# Fitting a nanobody to a stress-response A/B barrel protein

The surface this nanobody covers is part helix and part β-strand, with hydrophobic side chains lying among charged ones. It belongs to the target, a stress-response A/B barrel domain-containing protein from Ignatzschineriaceae. All structures and binding effects here are computed predictions, not experimental measurements.

Target sequence: MVKHIVLVRFKKETSQAAIRAIFEKIRALESVLPTMQSFDYGLYNGAEARYKGFDYAFYMTFNNAQERDEYLVHPEHVKVGTELRSMLDPEGSESFFAFDYDTDLL

Starting nanobody: EVQLVESGGGLVQPGRSLTLSCAASGSDSGIYMYGWYRQAPGKQRELVAAIISGATNLADSVKGRFTISRDNAKNSIYLQMNSLRPEDTALYYCARSSEFSDFFGYWGQGTQVTVSS

Here is the predicted structure of the unmutated complex.
């Protein structure tokens, strides 16, 4: 199983409604990418303030790396990703961090 | 610093072929998504093709005519364009994803493709 974890920091004053809307657009990618599984998202809720400035995360799984790569190059994913990027503060690696691992490679 | 330099554009007749090349320099050995975008005068930039590792995707308007590929040894990305049509006329840009992100963050200057009689 490949796990795809993404941490983000939204622009100051981005509404909760706008944040929910973009994450639900990401969830909706399941309709064109049925190999995308177990999608979920949420606000940081840690007991310690060690979140490195990221406020939200989302998560999905794939059966293997090929399915994850097919998700990444899909035009609908690239389109939704461009919209997400426009909502982040600031753009680039400081407000978006993707961490992927394969549970079969221990 | 990452630099992307496109080449291979030109003026060609309808039905002919071109190969666009994108030389990536200053990039580390990481795995990145690469793409080809195009922009015709008065139109928005559109994604034509994308590649990461062995996975590829092509816009519907170019499926069956265009192919994207990567040569890791040359750190180069190619767009093979066959059966060119006048509507393929555009400035073609190479792009690479930013570090640790799914976004395209690095862009070339573009190479012009003009398909005309």
């Amino acid at each position: 199983m490949v796990k795809h974890i993404v941490l983000v920091r939204f622009k100051k004053e981005t509404s909760q409604a706008a944040i929910r809307a973009i994450f639900e657009k990401i969830r909706a990618l399941e309709s064109v990418l049925p190999t995308m599984q177990s999608f979920d998202y949420g606000l940081y809720n840690g007991a310690e303030a060690r979140y490195k400035g990221f406020d939200y995360a989302f998560y999905m799984t794939f059966n293997n790396a090929q399915e994850r790569d097919e998700y990444l190059v899909h035009p609908e994913h690239v389109k939704v990703g461009t919209e997400l990027r426009s909502m982040l503060d600031p753009e680039g690696s400081e407000s978006f961090f993707a961490f992927d691992y394969d549970t079969d490679l221990l | 610093e990452v630099q992307l330099v496109e080449s291979g554009g030109g003026l060609v007749q309808p039905g002919r072929s071109l190969t666009l090349s994108c030389a990536a320099s200053g990039s580390d050995s990481g795995i990145y998504m690469y793409g080809w975008y195009r922009q015709a005068p008065g139109k928005q930039r559109e994604l034509v093709a994308a590649i990461i590792s062995g996975a590829t995707n092509l816009a519907d308007s170019v499926k069956g005519r265009f192919t994207i590929s990567r040569d890791n040894a040359k750190n180069s990305i190619y767009l093979q364009m066959n059966s060119l049509r006048p509507e393929d006329t555009a400035l073609y840009y190479c792009a690479r994803s930013s570090e640790f992100s799914d976004f395209f963050g690095y862009w070339g200057q573009g190479t012009q493709v003009t398909v005309s009689s």

Numbering runs sequentially along each chain, without an antibody scheme. Each trial makes two substitutions in the parent, the best binder so far, and they are carried forward only where stated.

## 1. A55S and F100I

Binder Ala55, in CDR2, rests on target Asp69 and Glu70. Binder Phe100, in CDR3, lies against target Phe97 and shares a backbone hydrogen bond with target Ala98. Are A55S and F100I harmful or helpful to the complex?

Harmful, by prediction. Ser55 keeps only Asp69, and Ile100 leaves both partners for target Ser93. Losing that hold on the strand may be the cost, though either substitution could contribute.

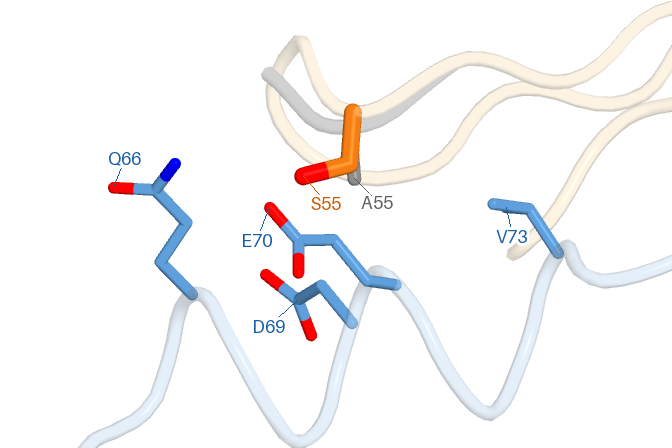
A55S is shown with the old side chain gray, the new one orange, and target Gln66, Asp69, Glu70 and Val73 blue. The close-ups each come from a single predicted structure, whose polar contacts are dashed; the text counts only contacts that most of the models share.

## 2. F103L and G105D

In CDR3, Phe103 contacts target Gly81, Arg85, Leu88 and Phe96, while Gly105 has no steady partner. Would F103L and G105D disrupt binding?

No, predicted binding improves, and this variant becomes the parent. Leu103 keeps all but Leu88, and Asp105 forms a salt bridge with Arg85. Binder Phe104 gains target Val78 but loses its backbone hydrogen bond to Arg85. A polar side chain facing the arginine plausibly helps, although leucine may also fit better.

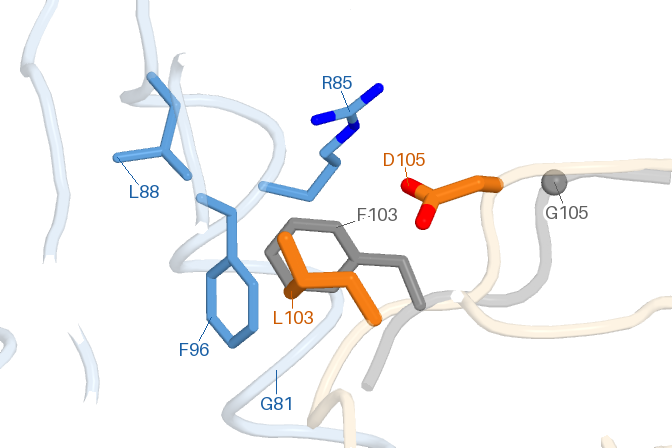
F103L and G105D are shown with target Gly81, Arg85, Leu88 and Phe96.

## 3. I52Y and A55N

In CDR2, Ile52 sits on target Asp69, Leu72 and Val73, and Ala55 on Asp69 and Glu70 of the same helix. Would I52Y and A55N be expected to raise or lower binding?

Lower it, most likely by a lot. Tyr52 loses Val73, and Asn55 loses Glu70 while hydrogen-bonding to target Gln66 and Asp69. The new bonds apparently cannot replace the close fit of smaller, nonpolar side chains.

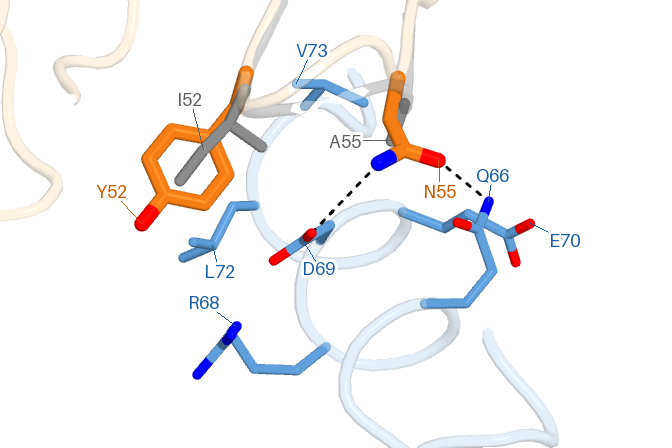
I52Y and A55N are shown with target Gln66, Asp69, Glu70, Leu72 and Val73.

## 4. S53H and T56S

In CDR2, Ser53 hydrogen-bonds to target Asp69, and Thr56 grazes target Val73. Do S53H and T56S harm or help the complex?

Neither; the prediction is roughly neutral, and the parent stays. His53 leans on Asp69 without the hydrogen bond, and Ser56 still grazes Val73. That bond seems dispensable, or else the new packing offsets its loss.

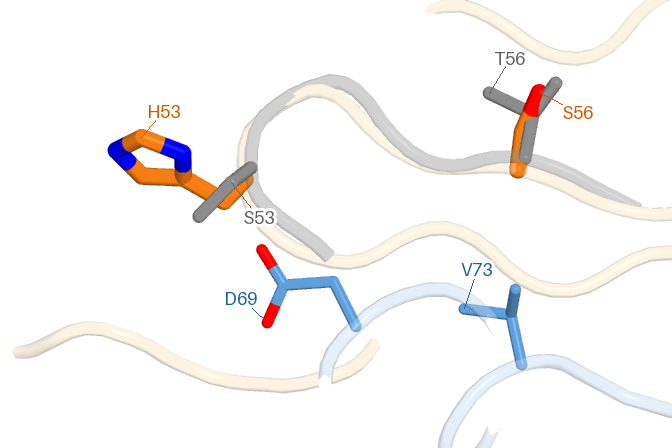
S53H and T56S are shown with target Asp69 and Val73.

## 5. A55Y and L103V

Binder Ala55 meets target Asp69 and Glu70, while binder Leu103 lies against target Gly81, Arg85 and Phe96. Would A55Y and L103V disrupt binding?

Yes, predicted binding is severely disrupted. The complex cannot be modelled reliably, so contacts offer no explanation. Tyrosine may crowd the helix, and the shorter, β-branched valine may fill leucine's place poorly.

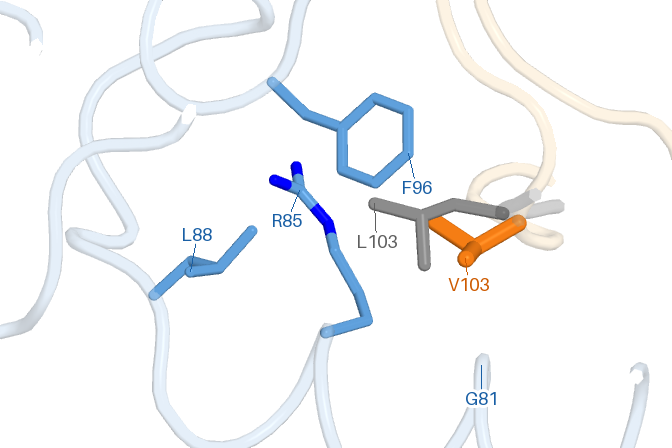
L103V is shown with target Gly81, Arg85, Leu88 and Phe96.

## 6. A50W and I51V

In CDR2, Ala50 presses on target Val73, which neighbouring Ile51 only brushes. Relative to the parent, should A50W and I51V raise or lower binding?

They are expected to lower it sharply. No trustworthy arrangement of the two proteins emerges. One plausible cause is that tryptophan cannot fit where a methyl group already reaches the target.

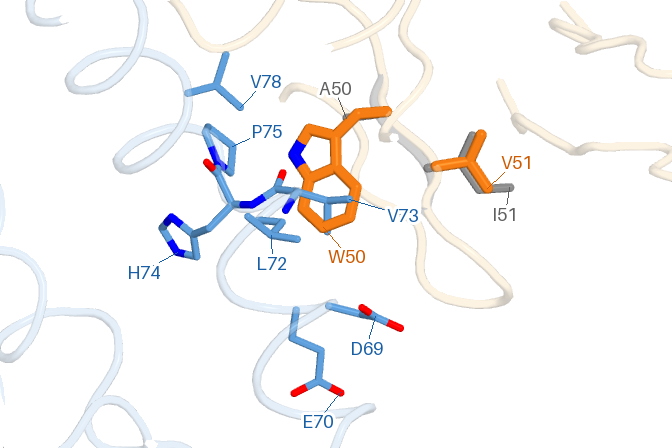
A50W and I51V are laid onto the parent's pose near target Leu72, Val73, His74 and Pro75.

## 7. F100Y and S101F

In this parent's model, binder Phe100 contacts target Arg68 and Asp100, and binder Ser101 skims target Leu72, Phe96 and Ala98. Are F100Y and S101F harmful or helpful?

Harmful, as computed. Tyr100 lies on target Phe96 and Phe97, hydrogen-bonding to the former's backbone, and Phe101 meets Leu72. Binder Asp102 loses its hydrogen bond to target His4. A ring in place of the small serine may shift the loop, but its effect is not isolated.

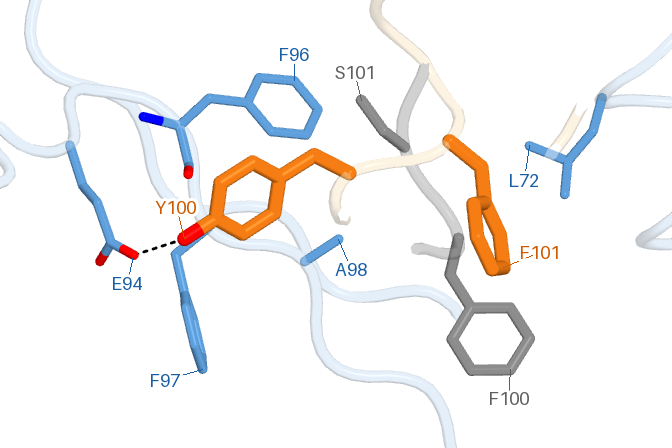
F100Y and S101F are shown with target Leu72, Phe96, Phe97 and Ala98, the parent laid onto the new pose.

## 8. A55H and D102R

Binder Ala55 touches target Asp69 and Glu70. In CDR3, Asp102 hydrogen-bonds to target His4 and His77 and rests against His77 and Phe96. Would A55H and D102R disrupt binding?

Yes, the predicted loss is large. His55 contacts target Gln66 and hydrogen-bonds to Asp69. Arg102 leaves the histidines for target Leu72 and a salt bridge with target Asp100, but comes close to the target's positive Arg68. Charge repulsion, extra bulk at either position, or both could outweigh the new bonds.

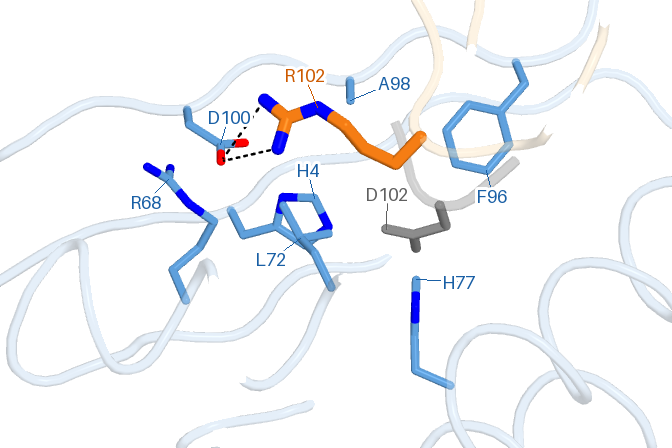
D102R is shown with target His4, Arg68, Leu72, His77 and Asp100.

## 9. I51L and L103G

Binder Ile51 scarcely reaches target Val73, whereas binder Leu103 nestles among target Gly81, Arg85 and Phe96. Would I51L and L103G be expected to raise or lower binding?

Lower it, most likely. Leu51 stays peripheral, and Gly103 only skims target Gly81 and Thr82. Other contacts shift too: binder Met33 trades target Leu72 for Val78, and binder Asp102 loses its bond to target His4. Removing the leucine side chain probably leaves a gap and loosens CDR3.

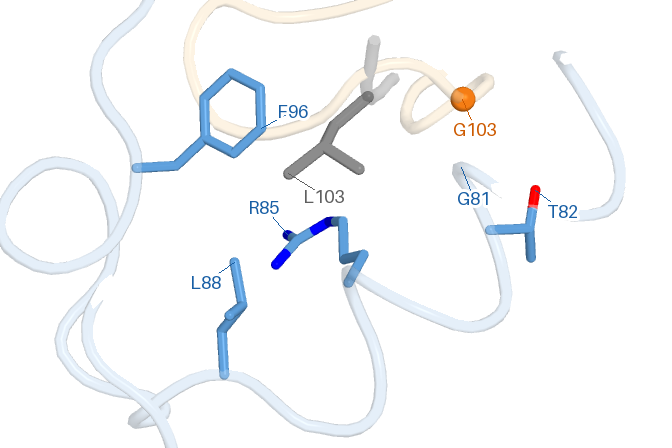
L103G is shown with target Gly81, Thr82, Arg85, Leu88 and Phe96.

## 10. A50Y and L103Y

Binder Ala50 abuts target Val73, and binder Leu103 covers target Gly81, Arg85 and Phe96. Do A50Y and L103Y harm or help the complex?

They are predicted to harm it greatly, leaving no dependable pose. The starting design accommodates a ring at 103, and A50W also accompanies a large loss, so crowding at 50 is the stronger suspect. The hydroxyl of Tyr103 could add to the trouble.

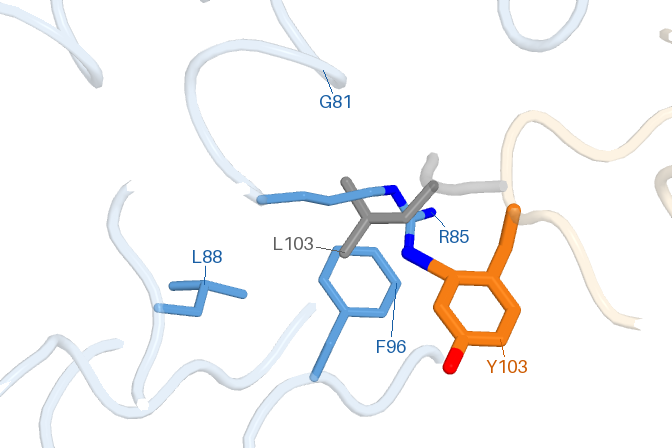
L103Y is shown with target Gly81, Arg85, Leu88 and Phe96.

## 11. N57D and L103K

Asn57, in CDR2, lies on target Val73 and Pro75, and binder Leu103 on target Gly81, Arg85 and Phe96. Would N57D and L103K disrupt binding?

Yes, computed binding falls steeply, and the binder's placement is too uncertain to read contacts from. Judging by the parent, both substitutions put charge against nonpolar surface, and Arg85 may also repel the lysine.

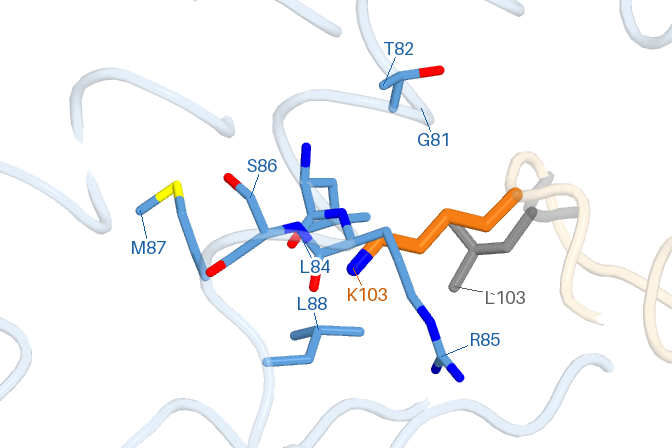
L103K is laid onto the parent's pose near target Gly81, Leu84, Arg85 and Leu88.

## 12. M33L and S98G

Met33, in CDR1, contacts target Leu72 and Val73, while Ser98, in CDR3, makes no lasting contact. Should M33L and S98G raise or lower binding?

Raise it, according to the prediction, and both pass into the new parent. Leu33 keeps only Val73, and Gly98 gains no partner, so the contacts do not explain the improvement. The less flexible leucine, or a loop eased by glycine, might contribute.

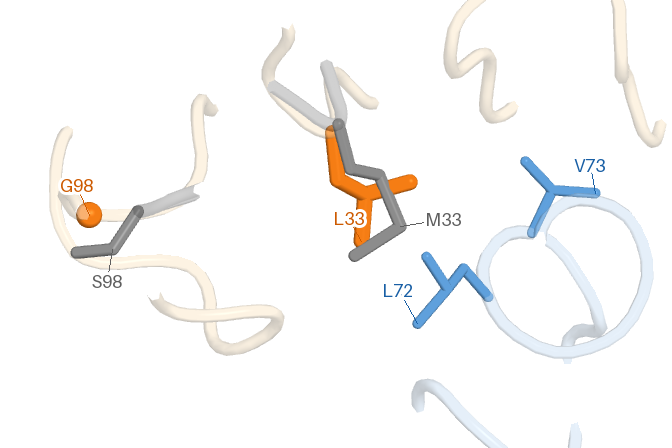
M33L and S98G are shown with target Leu72 and Val73.

## 13. I52R and F100I

Binder Ile52 covers target Asp69, Leu72 and Val73. Binder Phe100 now lies on target Phe97, its backbone bonded to target Ala98. Are I52R and F100I harmful or helpful?

Harmful, in the model. Arg52 forms a salt bridge with Asp69 but loses Val73 and approaches target Arg68. Ile100 keeps both strand contacts, while binder Leu47 and Asp102 lose target Pro75 and His77, respectively. F100I also features in the setback of trial 1, hinting that the ring matters.

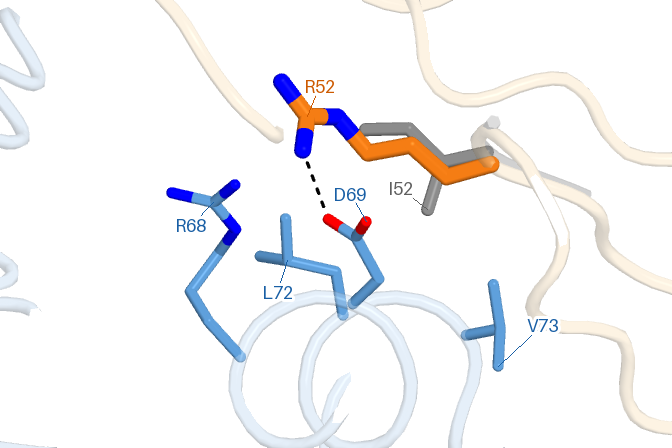
I52R is shown with target Arg68, Asp69, Leu72 and Val73.

## 14. G54S and L58A

Neither Gly54 nor Leu58, both in CDR2, touches the target consistently. Would G54S and L58A disrupt binding?

No, they enhance predicted binding, and the variant becomes the parent. Ser54 has no steady partner, Ala58 just brushes target Pro75, and binder Ala55 loses target Glu70. These contacts do not account for the gain, which may come from a change in how CDR2 sits.

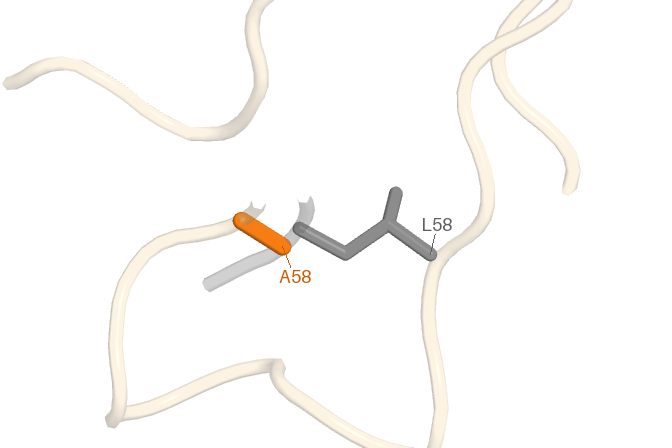
L58A is shown, with no target residue near enough to draw.

## 15. F100L and S101D

Binder Phe100 holds target Phe97 and Ala98. Binder Ser101 now hydrogen-bonds to target Ser93 and rests on it and target Phe96. Would F100L and S101D be expected to raise or lower binding?

Lower it, most likely. Leu100 preserves the strand contacts, but Asp101 loses Ser93, and binder Asp102 loses target His77. The missing ring, the lost hydrogen bond and the adjacent negative charges are all possible causes.

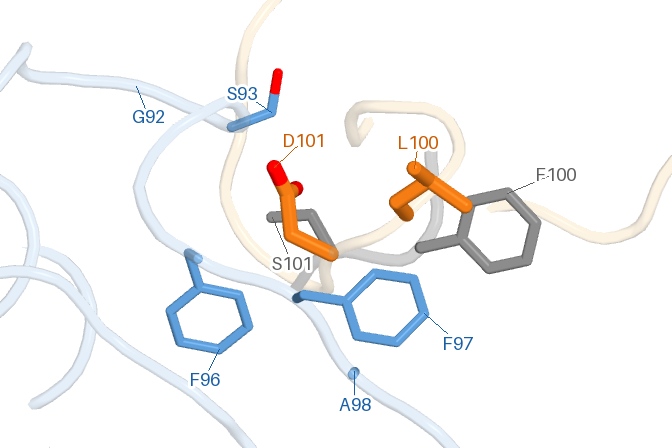
F100L and S101D are shown with target Gly92, Ser93, Phe96, Phe97 and Ala98.

## 16. L33I and F100Y

Binder Leu33 touches target Val73, and binder Phe100 pairs with target Phe97 and Ala98. Do L33I and F100Y harm or help the complex?

Neither; predicted binding is about level, so the parent stays. Ile33 moves to target Leu72, and binder Ala55 loses Val73, while Tyr100 keeps both strand contacts. Tyrosine appears tolerated, which points toward S101F in trial 7, although the parents differ.

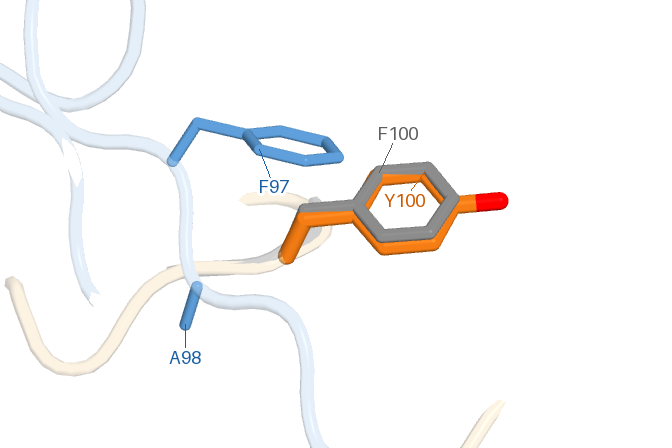
F100Y is shown with target Phe97 and Ala98.

## 17. F100W and D105S

Binder Phe100 engages target Phe97 and Ala98. Binder Asp105 has a salt bridge to target Arg85 and hydrogen bonds to the side chain and backbone of target Ser93. Would F100W and D105S disrupt binding?

No, modelled binding looks undisturbed, and the parent is retained. Trp100 keeps the strand contacts, and Ser105 gives up Ser93 but hydrogen-bonds to Arg85. A neutral polar partner may be enough for the arginine, unless tryptophan is masking a loss.

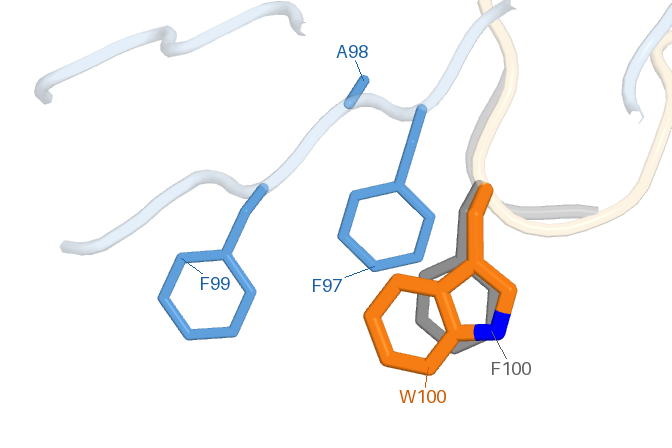
F100W is shown with target Phe97, Ala98 and Phe99.

## 18. I52R and D102S

Binder Ile52 lies on target Asp69, Leu72 and Val73, and binder Asp102 on target Leu72, His77 and Phe96. Would I52R and D102S be expected to raise or lower binding?

Neither; predicted binding is about the same, and the parent stays. Arg52 again bridges to Asp69 near target Arg68, and Ser102 only grazes aspartate's former partners. Binder Ser54 gains a hydrogen bond to target Gln66, and binder Ala55 regains target Glu70, perhaps compensating. That arginine is tolerated here adds to the suspicion of F100I in trial 13.

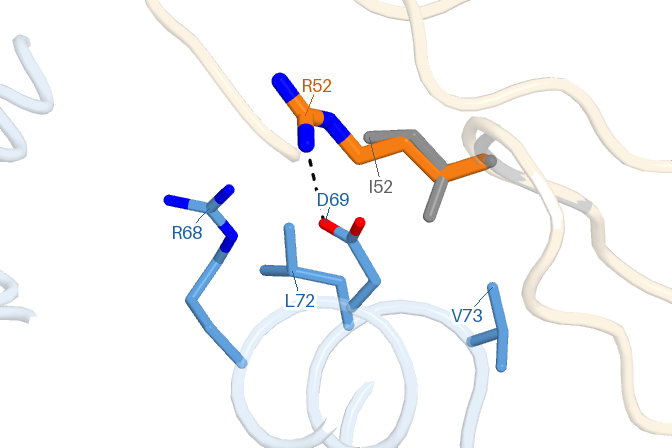
I52R is shown with target Arg68, Asp69, Leu72 and Val73.

## What this target wants from a binder

The best design comes from trial 14 and carries M33L, G54S, L58A, S98G, F103L and G105D. It is predicted to bind far better than the starting nanobody, with a confidently modelled interface.

Final nanobody: EVQLVESGGGLVQPGRSLTLSCAASGSDSGIYLYGWYRQAPGKQRELVAAIISSATNAADSVKGRFTISRDNAKNSIYLQMNSLRPEDTALYYCARSGEFSDLFDYWGQGTQVTVSS

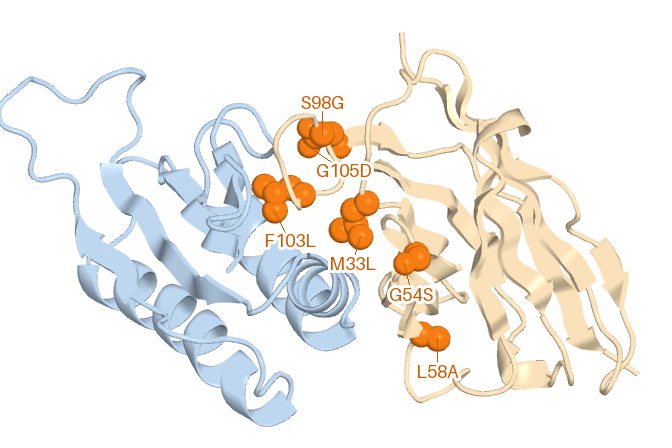
The whole final complex is shown with the target pale blue, the binder pale orange, and side chains that differ from the start as orange spheres.

Because the substitutions come in pairs, preferences at single positions are inferences. Along the target surface from Asp69 to Val78, the predictions favor compact, uncharged binder side chains: Leu33, Ala50, Ile52, Ala55 and Asn57 gather around target Val73, and framework Leu47 covers target Pro75 and Val78. Binder positions 50 and 55 seem best kept small, since every variant enlarging either fares worse, whereas 52 can accept arginine in one setting. Binder Ser54, Ala58 and Gly98 accompany gains despite having little or no target contact.

In CDR3, the predictions favor an aromatic residue at 100, lying on target Phe97 with its backbone bonded to target Ala98, and a small hydrogen-bonding residue at 101 for target Ser93. Aspartate or serine suits 102. Leucine at 103 fits among target Gly81, Arg85 and Phe96, and a polar residue at 105, again aspartate or serine, engages Arg85.

On the binder, the predictions argue against bulk at 50, 55 or 101, aliphatic replacements at 100, aspartate at 57 or 101, arginine at 102, and shortening or charging the leucine at 103.